The target was an SH3b domain-containing protein from Moraxella, and the sequence used may be a single domain of it. Its binding site spanned strands and loops, mixing small polar residues with tyrosines and charged side chains.

Target sequence: MQLPANAIGPAGRINSGYACTNSGGNLILRAGPGQQFAKLSGIKYGTTLPVIGSATGRDGMLWYKVRHGKRIGWVRYDYVCGL

The starting binder, an antibody Fv: VH: QVQLQESGPGLVKPSETLSLTCTVSGGSISSGIAFWGWIRQPPGKGLEWIGSINYLRDTFYNPSLKSRVTISVDTSKNQFSLKMNSMTAADTAVYYCARAGSDDDDDDGDGDSPLFDYWGQGTLVTVSS VL: QSALTQPPSVSGAPGQRVAISCTGSSANIGAGDSVHWYQQLPRTAPKLLIYGNSKRPSGVPDRFSGSQSGTSASLVITGLQPEDEADYFCQSREPGEKAQVFGTGTKVTVL

The predicted pose of the binder on its target:
Amino acid sequence: MQLPANAIGPAGRINSGYACTNSGGNLILRAGPGQQFAKLSGIKYGTTLPVIGSATGRDGMLWYKVRHGKRIGWVRYDYVCGL
Amino acid sequence: QVQLQESGPGLVKPSETLSLTCTVSGGSISSGIAFWGWIRQPPGKGLEWIGSINYLRDTFYNPSLKSRVTISVDTSKNQFSLKMNSMTAADTAVYYCARAGSDDDDDDGDGDSPLFDYWGQGTLVTVSS
Amino acid sequence: QSALTQPPSVSGAPGQRVAISCTGSSANIGAGDSVHWYQQLPRTAPKLLIYGNSKRPSGVPDRFSGSQSGTSASLVITGLQPEDEADYFCQSREPGEKAQVFGTGTKVTVL
């Protein structure tokens, strides 16, 4: 596995999920794995998000590194569905 | 203003299936990515979220109830529904339907808790022989 | 766990201040999940009272205020009035199954 096991499929395939906020509002793409990092953009509910990495944040929560358009950033794991 | 109204039987026999429908008026289920939820309250007790669905049919359930609950949406009728199998006396409660959304300015989905801003009046469902 | 624990009851005389705690965990409130509060008058549906930890919907008097710190949230009622006698519930979420969790509920009694 070329990427972290809990976010990336076997044989190095990039798993894609989609943004699935609990409220239906925009998902925040952050510059790092935590709410303390700057907001880069908002991601509409249902937007496909290729997951290219993961890390545990200061909050103890798993964060996914994702691609959104031309940006790369971080979203909390529990706001990505379909993985 | 969005209004919600529960409908369905008020009496269910043990082991049978509860079926409730929520009719939405003053707004459209398909007009945005709001969630439409079921919440119950046993007499004299607290609120328990059962599950929520949006018009894309993304559906989320209370893990303690998930094995026996199905929530569905019919956008052409502007309705969403609850089915709960294997009813027991412990399931006697007032059942509410409600709309869940985010505030207009909240882009912070990594702290996102839905807020239930519109509620139906509730319908009492009694489970009795 | 219960994700959100509240005292079963609090009481105060008219004009007094009461506070209702909502205790969660590092996984929800402590991770920055917003807390919402609902007022339920006797024999009525719940009504949104406070959202996003501290915001008041139009029509909610400013004697109702909310705050969040650490793994807990608080609802404060100042200038307590007889019509504030109701049940109060906090709400947030649990990670994983996208579960929405209401607090255990607090009955406010006006003496």
């Amino acid at each position: 596995m070329q990427l972290p096991a809990n976010a990336i499929g076997p044989a190095g395939r990039i798993n894609s999920g989609y943004a699935c906020t609990n409220s239906g509002g925009n998902l925040i793409l952050r510059a790092g794995p935590g709410q303390q990092f700057a907001k880069l953009s908002g991601i509409k509910y249902g937007t496909t998000l290729p997951v290219i990495g993961s890390a545990t944040g200061r909050d103890g929560m798993l964060w996914y590194k994702v691609r959104h358009g031309k940006r790369i950033g971080w979203v909390r794991y529990d706001y990505v569905c379909g993985l | 203003q969005v209004q919600l109204q529960e409908s369905g039987p008020g009496l269910v026999k043990p082991s049978e299936t509860l079926s409730l429908t929520c009719t939405v008026s003053g707004g459209s289920i398909s007009s945005g990515i709001a969630f439409w939820g079921w919440i119950r309250q046993p007499p004299g007790k607290g609120l328990e979220w059962i599950g929520s669905i949006n018009y894309l049919r993304d559906t989320f359930y209370n893990p303690s109830l998930k094995s026996r609950v199905t929530i569905s949406v019919d956008t052409s009728k502007n309705q969403f529904s609850l089915k709960m199998n294997s009813m027991t006396a412990a399931d006697t409660a007032v059942y509410y339907c409600a709309r869940a959304g985010s505030d207009d300015d909240d882009d912070d989905g990594d702290g996102d808790s839905p807020l239930f801003d519109y509620w139906g009046q509730g319908t009492l469902v009694t489970v009795s022989s | 766990q219960s994700a959100l624990t509240q005292p079963p009851s609090v009481s105060g005389a008219p004009g007094q201040r009461v506070a209702i705690s909502c205790t969660g965990s590092s996984a929800n409130i402590g991770a920055g999940d917003s807390v919402h509060w609902y007022q339920q008058l006797p024999r009525t549906a719940p009504k949104l009272l406070i959202y996003g930890n501290s915001k008041r919907p139009s029509g909610v008097p400013d004697r109702f205020s909310g705050s969040q710190s650490g793994t807990s949230a608080s609802l404060v009622i100042t200038g307590l009035q007889p019509e504030d006698e109701a049940d109060y519930f906090c709400q947030s979420r649990e990670p994983g199954e996208k579960a929405q969790v209401f607090g255990t509920g607090t009955k406010v009694t006006v003496l």

Binder residues are marked HC (heavy chain) or LC (light chain) and numbered sequentially along each chain; unmarked residues are the target's. Every structure and binding outcome here was computed, and nothing was measured. Each variant was made from, and compared with, the best design so far, called the parent.

In the starting model, HC F35 and HC P114 lay against the target loop at N22 and S23, and HC D58 hydrogen-bonded to Y18 and Y45. Salt bridges joined HC D107 to K39, HC D110 to R30, LC D33 to R76 and LC R93 to D78.

HC N54->L and HC S102->H, applied to the starting design, yielded a much tighter predicted binder. In CDR-H2, the leucine packed against Y45, which the asparagine had only grazed. In CDR-H3, the histidine rested on S23 and G25, which the serine had hardly reached. HC R57 also engaged Y45 and LC A31 met M61, while HC I33 and HC F60 lost their packing. Better coverage of the tyrosine and the loop probably helped, though the credit could not be divided. This variant became the parent.

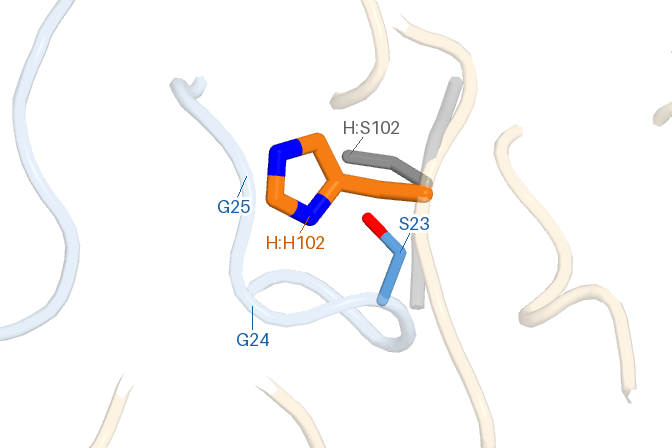
HC S102->H beside S23, G24 and G25, with the old side chain gray, the new one orange and target residues blue. These views use one predicted model apiece and draw its polar contacts as dashes; only those that persist from model to model count as bonds in the text.

With HC D110->V and LC D33->Y, the binder was predicted to associate far less readily than the parent. The valine in CDR-H3 packed against Q35 and Y79 but could not pair with R30. The tyrosine in CDR-L1 exchanged the R76 salt bridge for a hydrogen bond to D78, and LC R93 lost its own bridge to D78. Neutral contacts apparently did not repay the lost charge pairs.

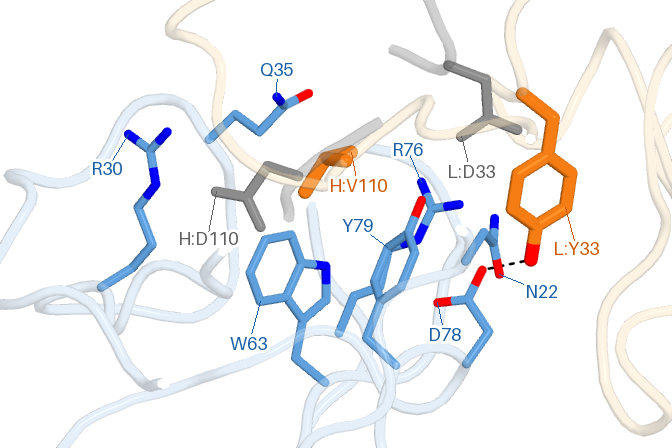
HC D110->V and LC D33->Y among R30, Q35, R76, D78 and Y79.

HC D110->V, LC D33->Y and LC G96->N gave much weaker predicted binding than the parent. The binder shifted, placing the valine against T21, L27 and Y79, and HC D108 took over the bridge to R30. The tyrosine bonded to Y77 and D78, while the CDR-L3 asparagine found no lasting partner where glycine had skimmed those residues. HC F35 and HC H102 lost packing on the S23 to G25 loop, which may have added to the cost.

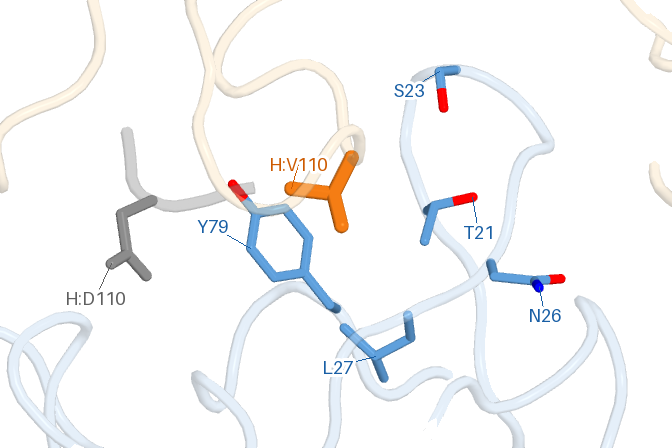
HC D110->V near T21, S23, L27 and Y79, with the old binder laid onto the new pose.

For HC D108->S with LC D33->Y, modelled binding worsened. HC D108 had only brushed S23, G25 and N26, and the serine held no stable contact. The tyrosine again gave up the R76 bridge to bond with and lean on D78, which seemed the likelier source of the loss.

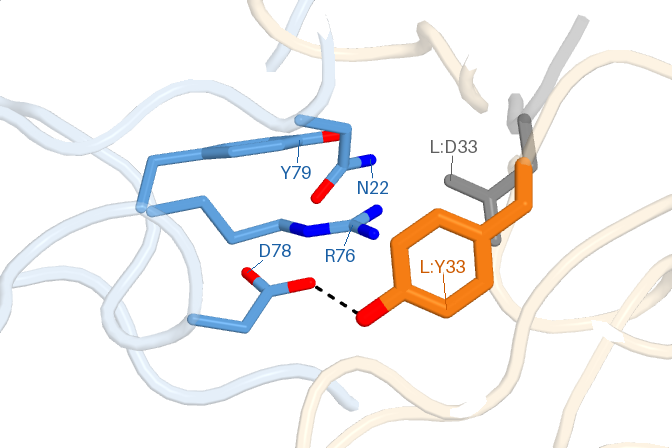
LC D33->Y with N22, R76, D78 and Y79.

The variant carrying HC I33->G and LC D33->Y was expected to bind far more loosely than the parent. It could not be placed reliably on the target, so no new contacts were available to explain this. HC I33, in CDR-H1, had lacked a steady partner in the parent, whereas LC D33 had paired with R76.

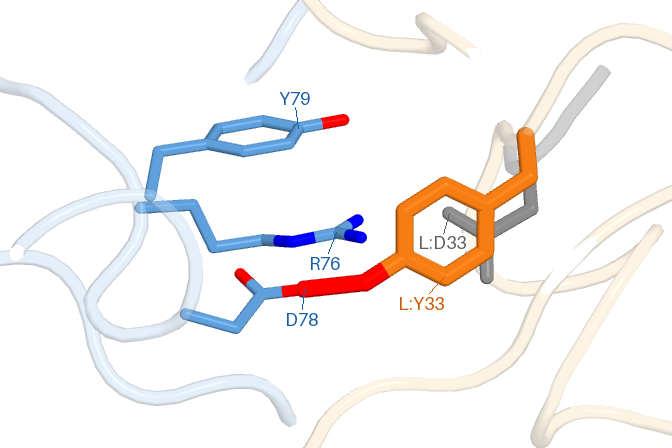
LC D33->Y with R76, D78 and Y79.

Predicted affinity after LC D33->Y and LC G96->N was sharply reduced. Again the model gave no trustworthy arrangement of the complex. The mutations removed the charge facing R76 and a flexible glycine near Y77 and D78, but their structural effects remained uncertain.

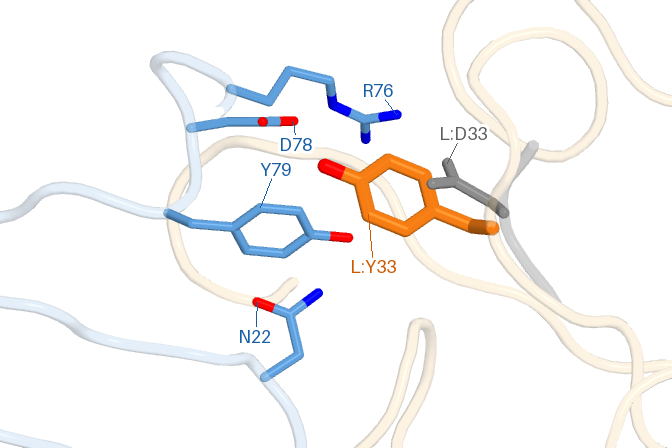
LC D33->Y near N22, R76, D78 and Y79, with the variant laid onto the parent's pose.

Combining HC I33->G, HC D110->V and LC D33->Y yielded a much looser predicted binder. The glycine just reached S23, the valine lay against Q35 and R76, and the tyrosine bonded to D78. HC D108 picked up R30, but this apparently could not offset the loss of the original salt bridges, the HC F35 contact with G24 and the HC R57 bond to the Y45 backbone.

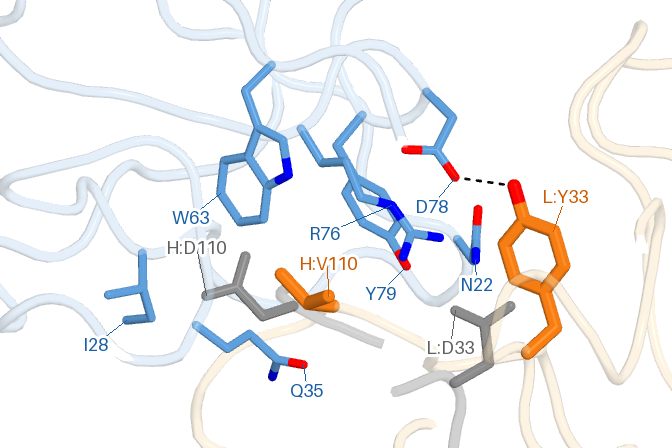
HC D110->V and LC D33->Y among I28, Q35, R76, D78 and Y79.

With HC F60->N, LC A27->S and LC G32->A, association was predicted to be far less favorable. The original residues had been at the fringe, near Y45, M61 and Q35 respectively, and only the new alanine kept even a faint contact. LC P95 replaced LC A31 against M61, and LC K98 stopped packing on C20. These small changes did not readily explain so large a drop.

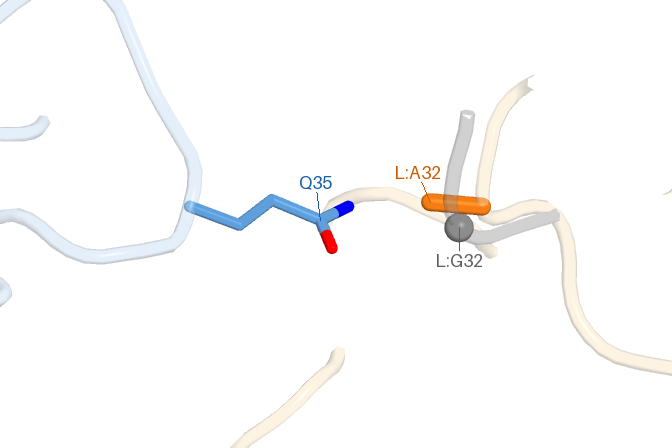
LC G32->A beside Q35.

LC D33->Y alone, set against the parent, was much weaker in the prediction. The ring lay on D78 and the salt bridge to R76 was gone. This isolated the tyrosine as costly in this parent, probably because its packing did not replace the charge pair. It also suggested that HC D108->S had softened the loss when the two were combined.

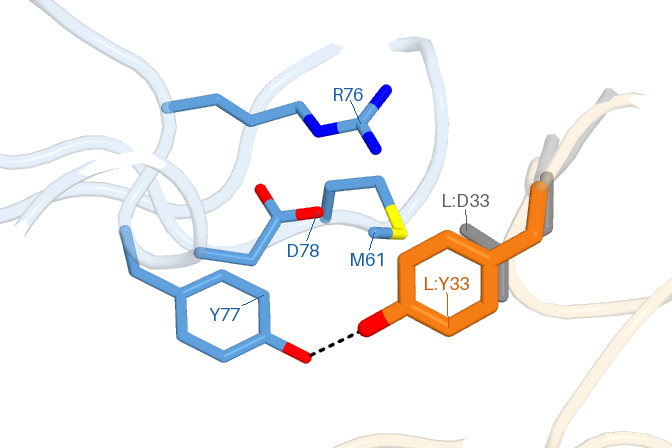
LC D33->Y near M61, R76, Y77 and D78, with the old binder laid onto the new pose.

For HC D110->V alone, computed binding worsened greatly. The aspartate had bridged to R30 and packed against I28 and Q35, whereas the valine held on to nothing. HC L54 and HC Y55 gained contact with G24, but HC F35 came away from G24 and Y45. The position appeared to need an acid facing the arginine.

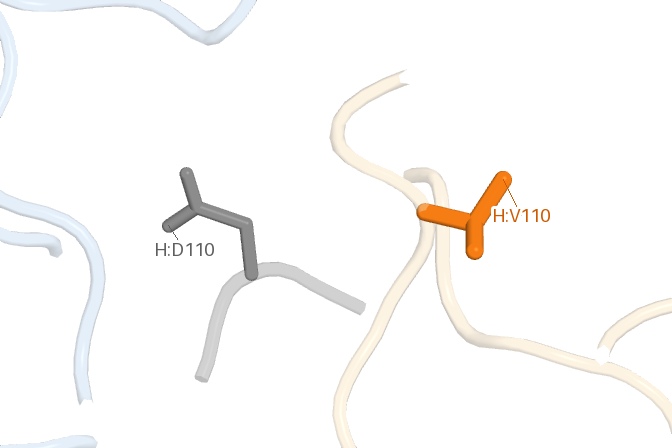
HC D110->V, with the old binder laid onto the new pose.

The variant with HC G109->Y, LC G32->L and LC K98->T was expected to be a far looser binder. The tyrosine kept the glycine's backbone bond to N26 and added packing on G25, while the leucine found no partner. LC K98 had reached from CDR-L3 to hydrogen-bond with N22 and the backbones of C20 and D78; the shorter threonine merely grazed Y18, Y45 and C81. LC A31 also let go of M61 and R76. Losing the lysine's network was a plausible cause, though not an isolated one.

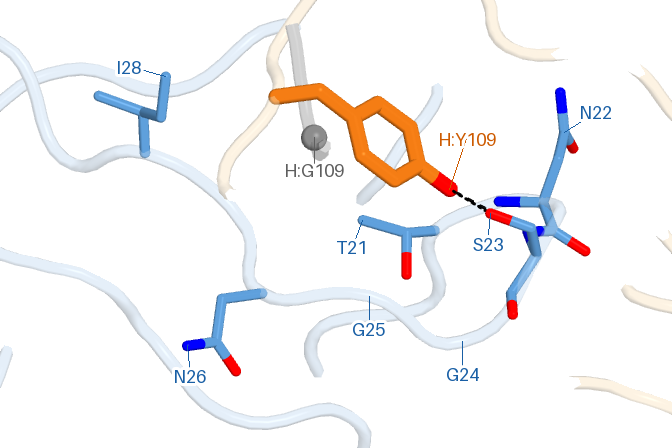
HC G109->Y along the target loop from T21 to N26.

Predicted affinity after HC D58->W and HC G109->W fell steeply, and no dependable pose emerged. HC D58 had packed and hydrogen-bonded with Y18 and Y45, and HC G109 had sat backbone to backbone with N26. Tryptophan may have been too bulky at either place.

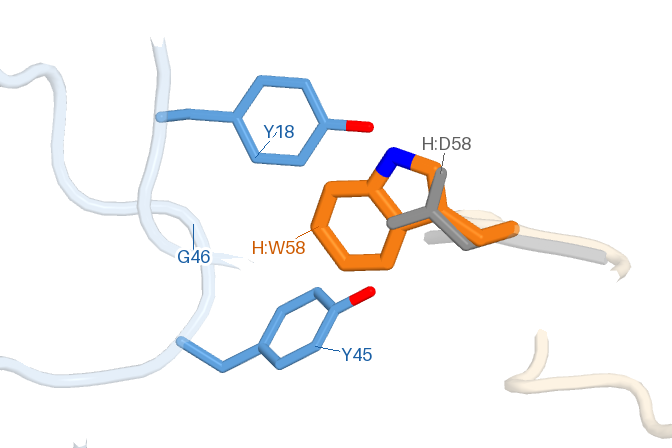
HC D58->W near Y18, Y45 and G46, with the variant laid onto the parent's pose.

HC D108->S, LC D33->Y and LC R93->S together yielded a tighter predicted binder. LC R93 had bridged to D78 but also sat near the like charge of R76. With a small serine there, LC Y33 hydrogen-bonded to R76 and D78 and packed against Y79. HC S108 made no lasting contact, while HC D112 settled onto N22 and S23.

The same variant without LC R93->S had fallen behind this parent, so that mutation made the difference in this background. A reasonable inference was that the arginine crowded the tyrosine, or repelled R76 once LC D33 no longer balanced the charge. All three mutations were carried into the new parent.

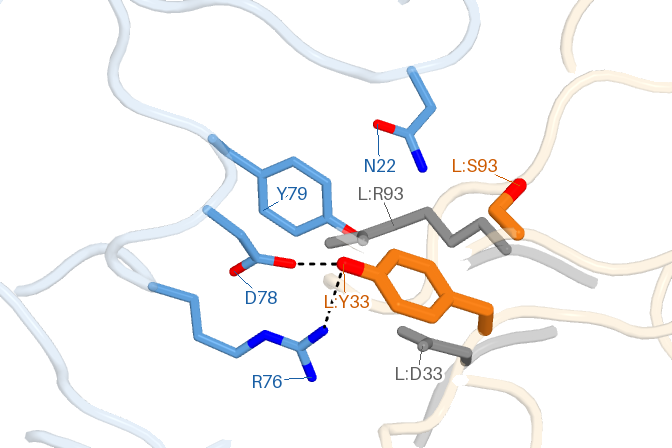
LC D33->Y and LC R93->S with N22, R76, D78 and Y79.

With LC P95->V, the binder was predicted to associate more readily than the parent. The CDR-L3 proline had lightly touched Y77 and D78; the valine did the same and also brushed M61, which LC A31 no longer packed against. The contacts did not account for the gain, although replacing proline may have eased the loop's backbone. This variant became the parent.

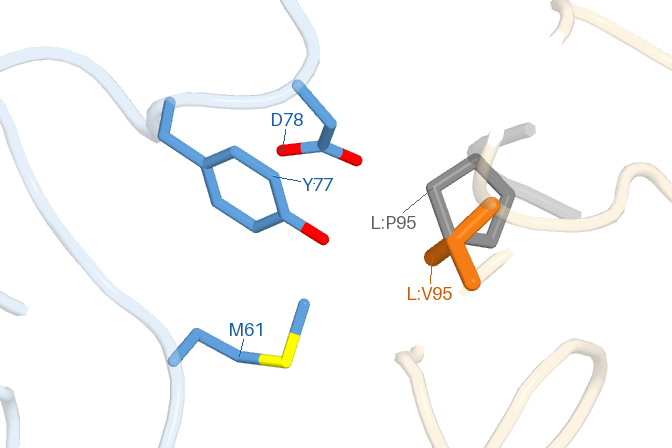
LC P95->V beside M61, Y77 and D78.

HC F35->N, HC D58->I and HC S108->A gave weaker predicted binding than the parent. The asparagine bonded to the S23 backbone but gave up the ring's packing across S23, G24 and Y45. The isoleucine stayed on Y45 without the aspartate's hydrogen bonds to Y18 and Y45, and the alanine, like the serine, only skimmed I28. New contacts from HC Y55 to G24 and Y45 seemingly did not compensate.

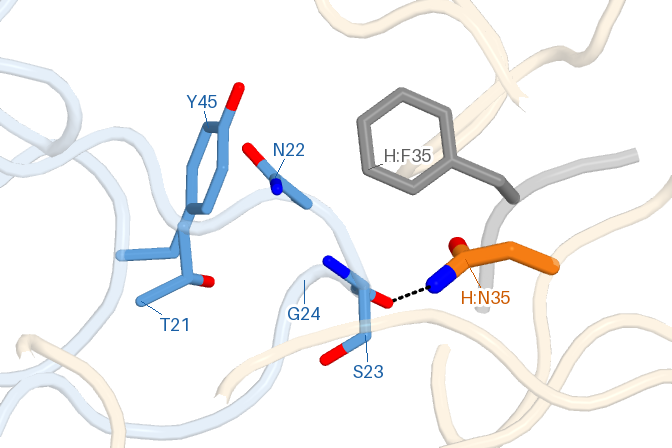
HC F35->N beside N22, S23, G24 and Y45.

For HC D58->E, HC F60->W and LC V95->D, modelled binding worsened greatly, and the complex could not be placed with confidence. Larger side chains near Y18 and Y45 might have crowded that patch, and a new acid near D78 might have been repelled, but neither idea could be checked against contacts.

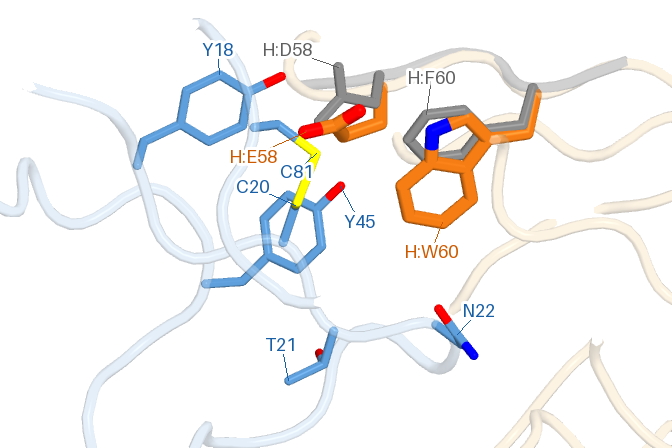
HC D58->E and HC F60->W near Y18, C20, Y45 and C81, with the variant laid onto the parent's pose.

Predicted affinity after HC L54->V and LC A31->D was much reduced. The shorter valine scarcely reached Y45, and the aspartate formed a salt bridge to R76 in place of the alanine's backbone bond. The binder shifted, losing HC D58 packing on Y45, HC D110 packing on Q35 and a backbone bond from HC D112 to N22. The added charge pair apparently did not outweigh this wider disturbance.

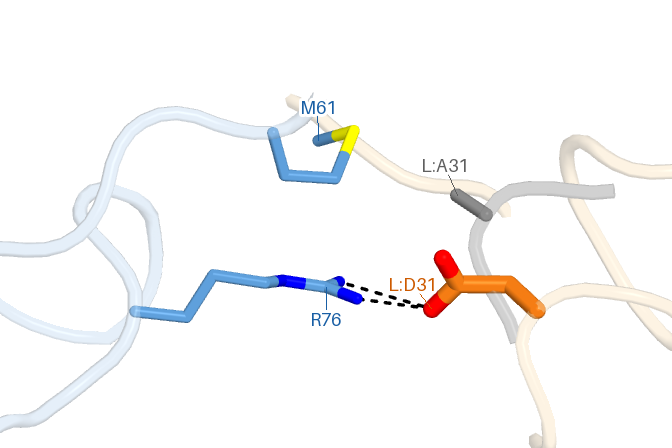
LC A31->D beside M61 and R76.

The best design overall was the LC P95->V variant, which also carried HC N54->L, HC S102->H, HC D108->S, LC D33->Y and LC R93->S. It was predicted to bind far better than the start, and its interface was modelled with confidence.

Final sequence: VH: QVQLQESGPGLVKPSETLSLTCTVSGGSISSGIAFWGWIRQPPGKGLEWIGSILYLRDTFYNPSLKSRVTISVDTSKNQFSLKMNSMTAADTAVYYCARAGHDDDDDSGDGDSPLFDYWGQGTLVTVSS VL: QSALTQPPSVSGAPGQRVAISCTGSSANIGAGYSVHWYQQLPRTAPKLLIYGNSKRPSGVPDRFSGSQSGTSASLVITGLQPEDEADYFCQSSEVGEKAQVFGTGTKVTVL

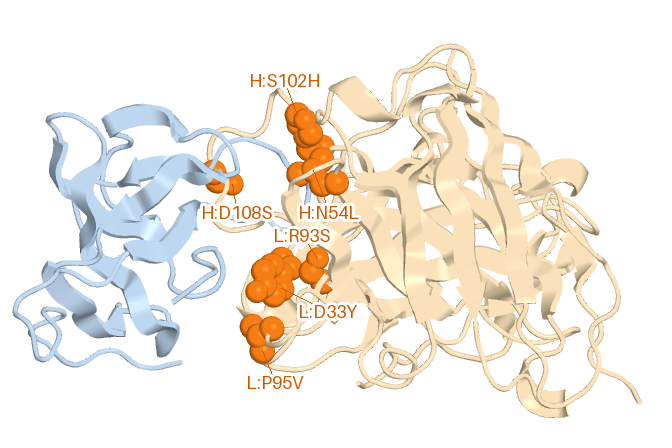
The whole final complex, with the target pale blue, the binder pale orange and side chains that differ from the start as orange spheres.

Taken together, the predictions favored a binder that covered Y45 and the S23 to G25 loop with aromatic or hydrophobic side chains, as HC F35, HC L54 and HC H102 did, with HC P114 against N22 and S23. They favored acids at HC D110 and HC D107 facing R30 and K39, a short hydrogen-bonding acid at HC D58 for Y18 and Y45, and HC D112 bonded along N22 and S23. On the light chain, the preferred arrangement had the long LC K98 reaching C20, N22 and D78, a valine at LC 95, and a tyrosine at LC 33 against D78 and Y79, provided LC 93 was small.

The predictions disfavored that tyrosine alongside LC R93, and valine in place of HC D110. Variants that replaced HC D58, shortened HC F35, HC L54 or LC K98, or put a large ring at HC G109 also fared worse, although those mutations were only seen in combination with others.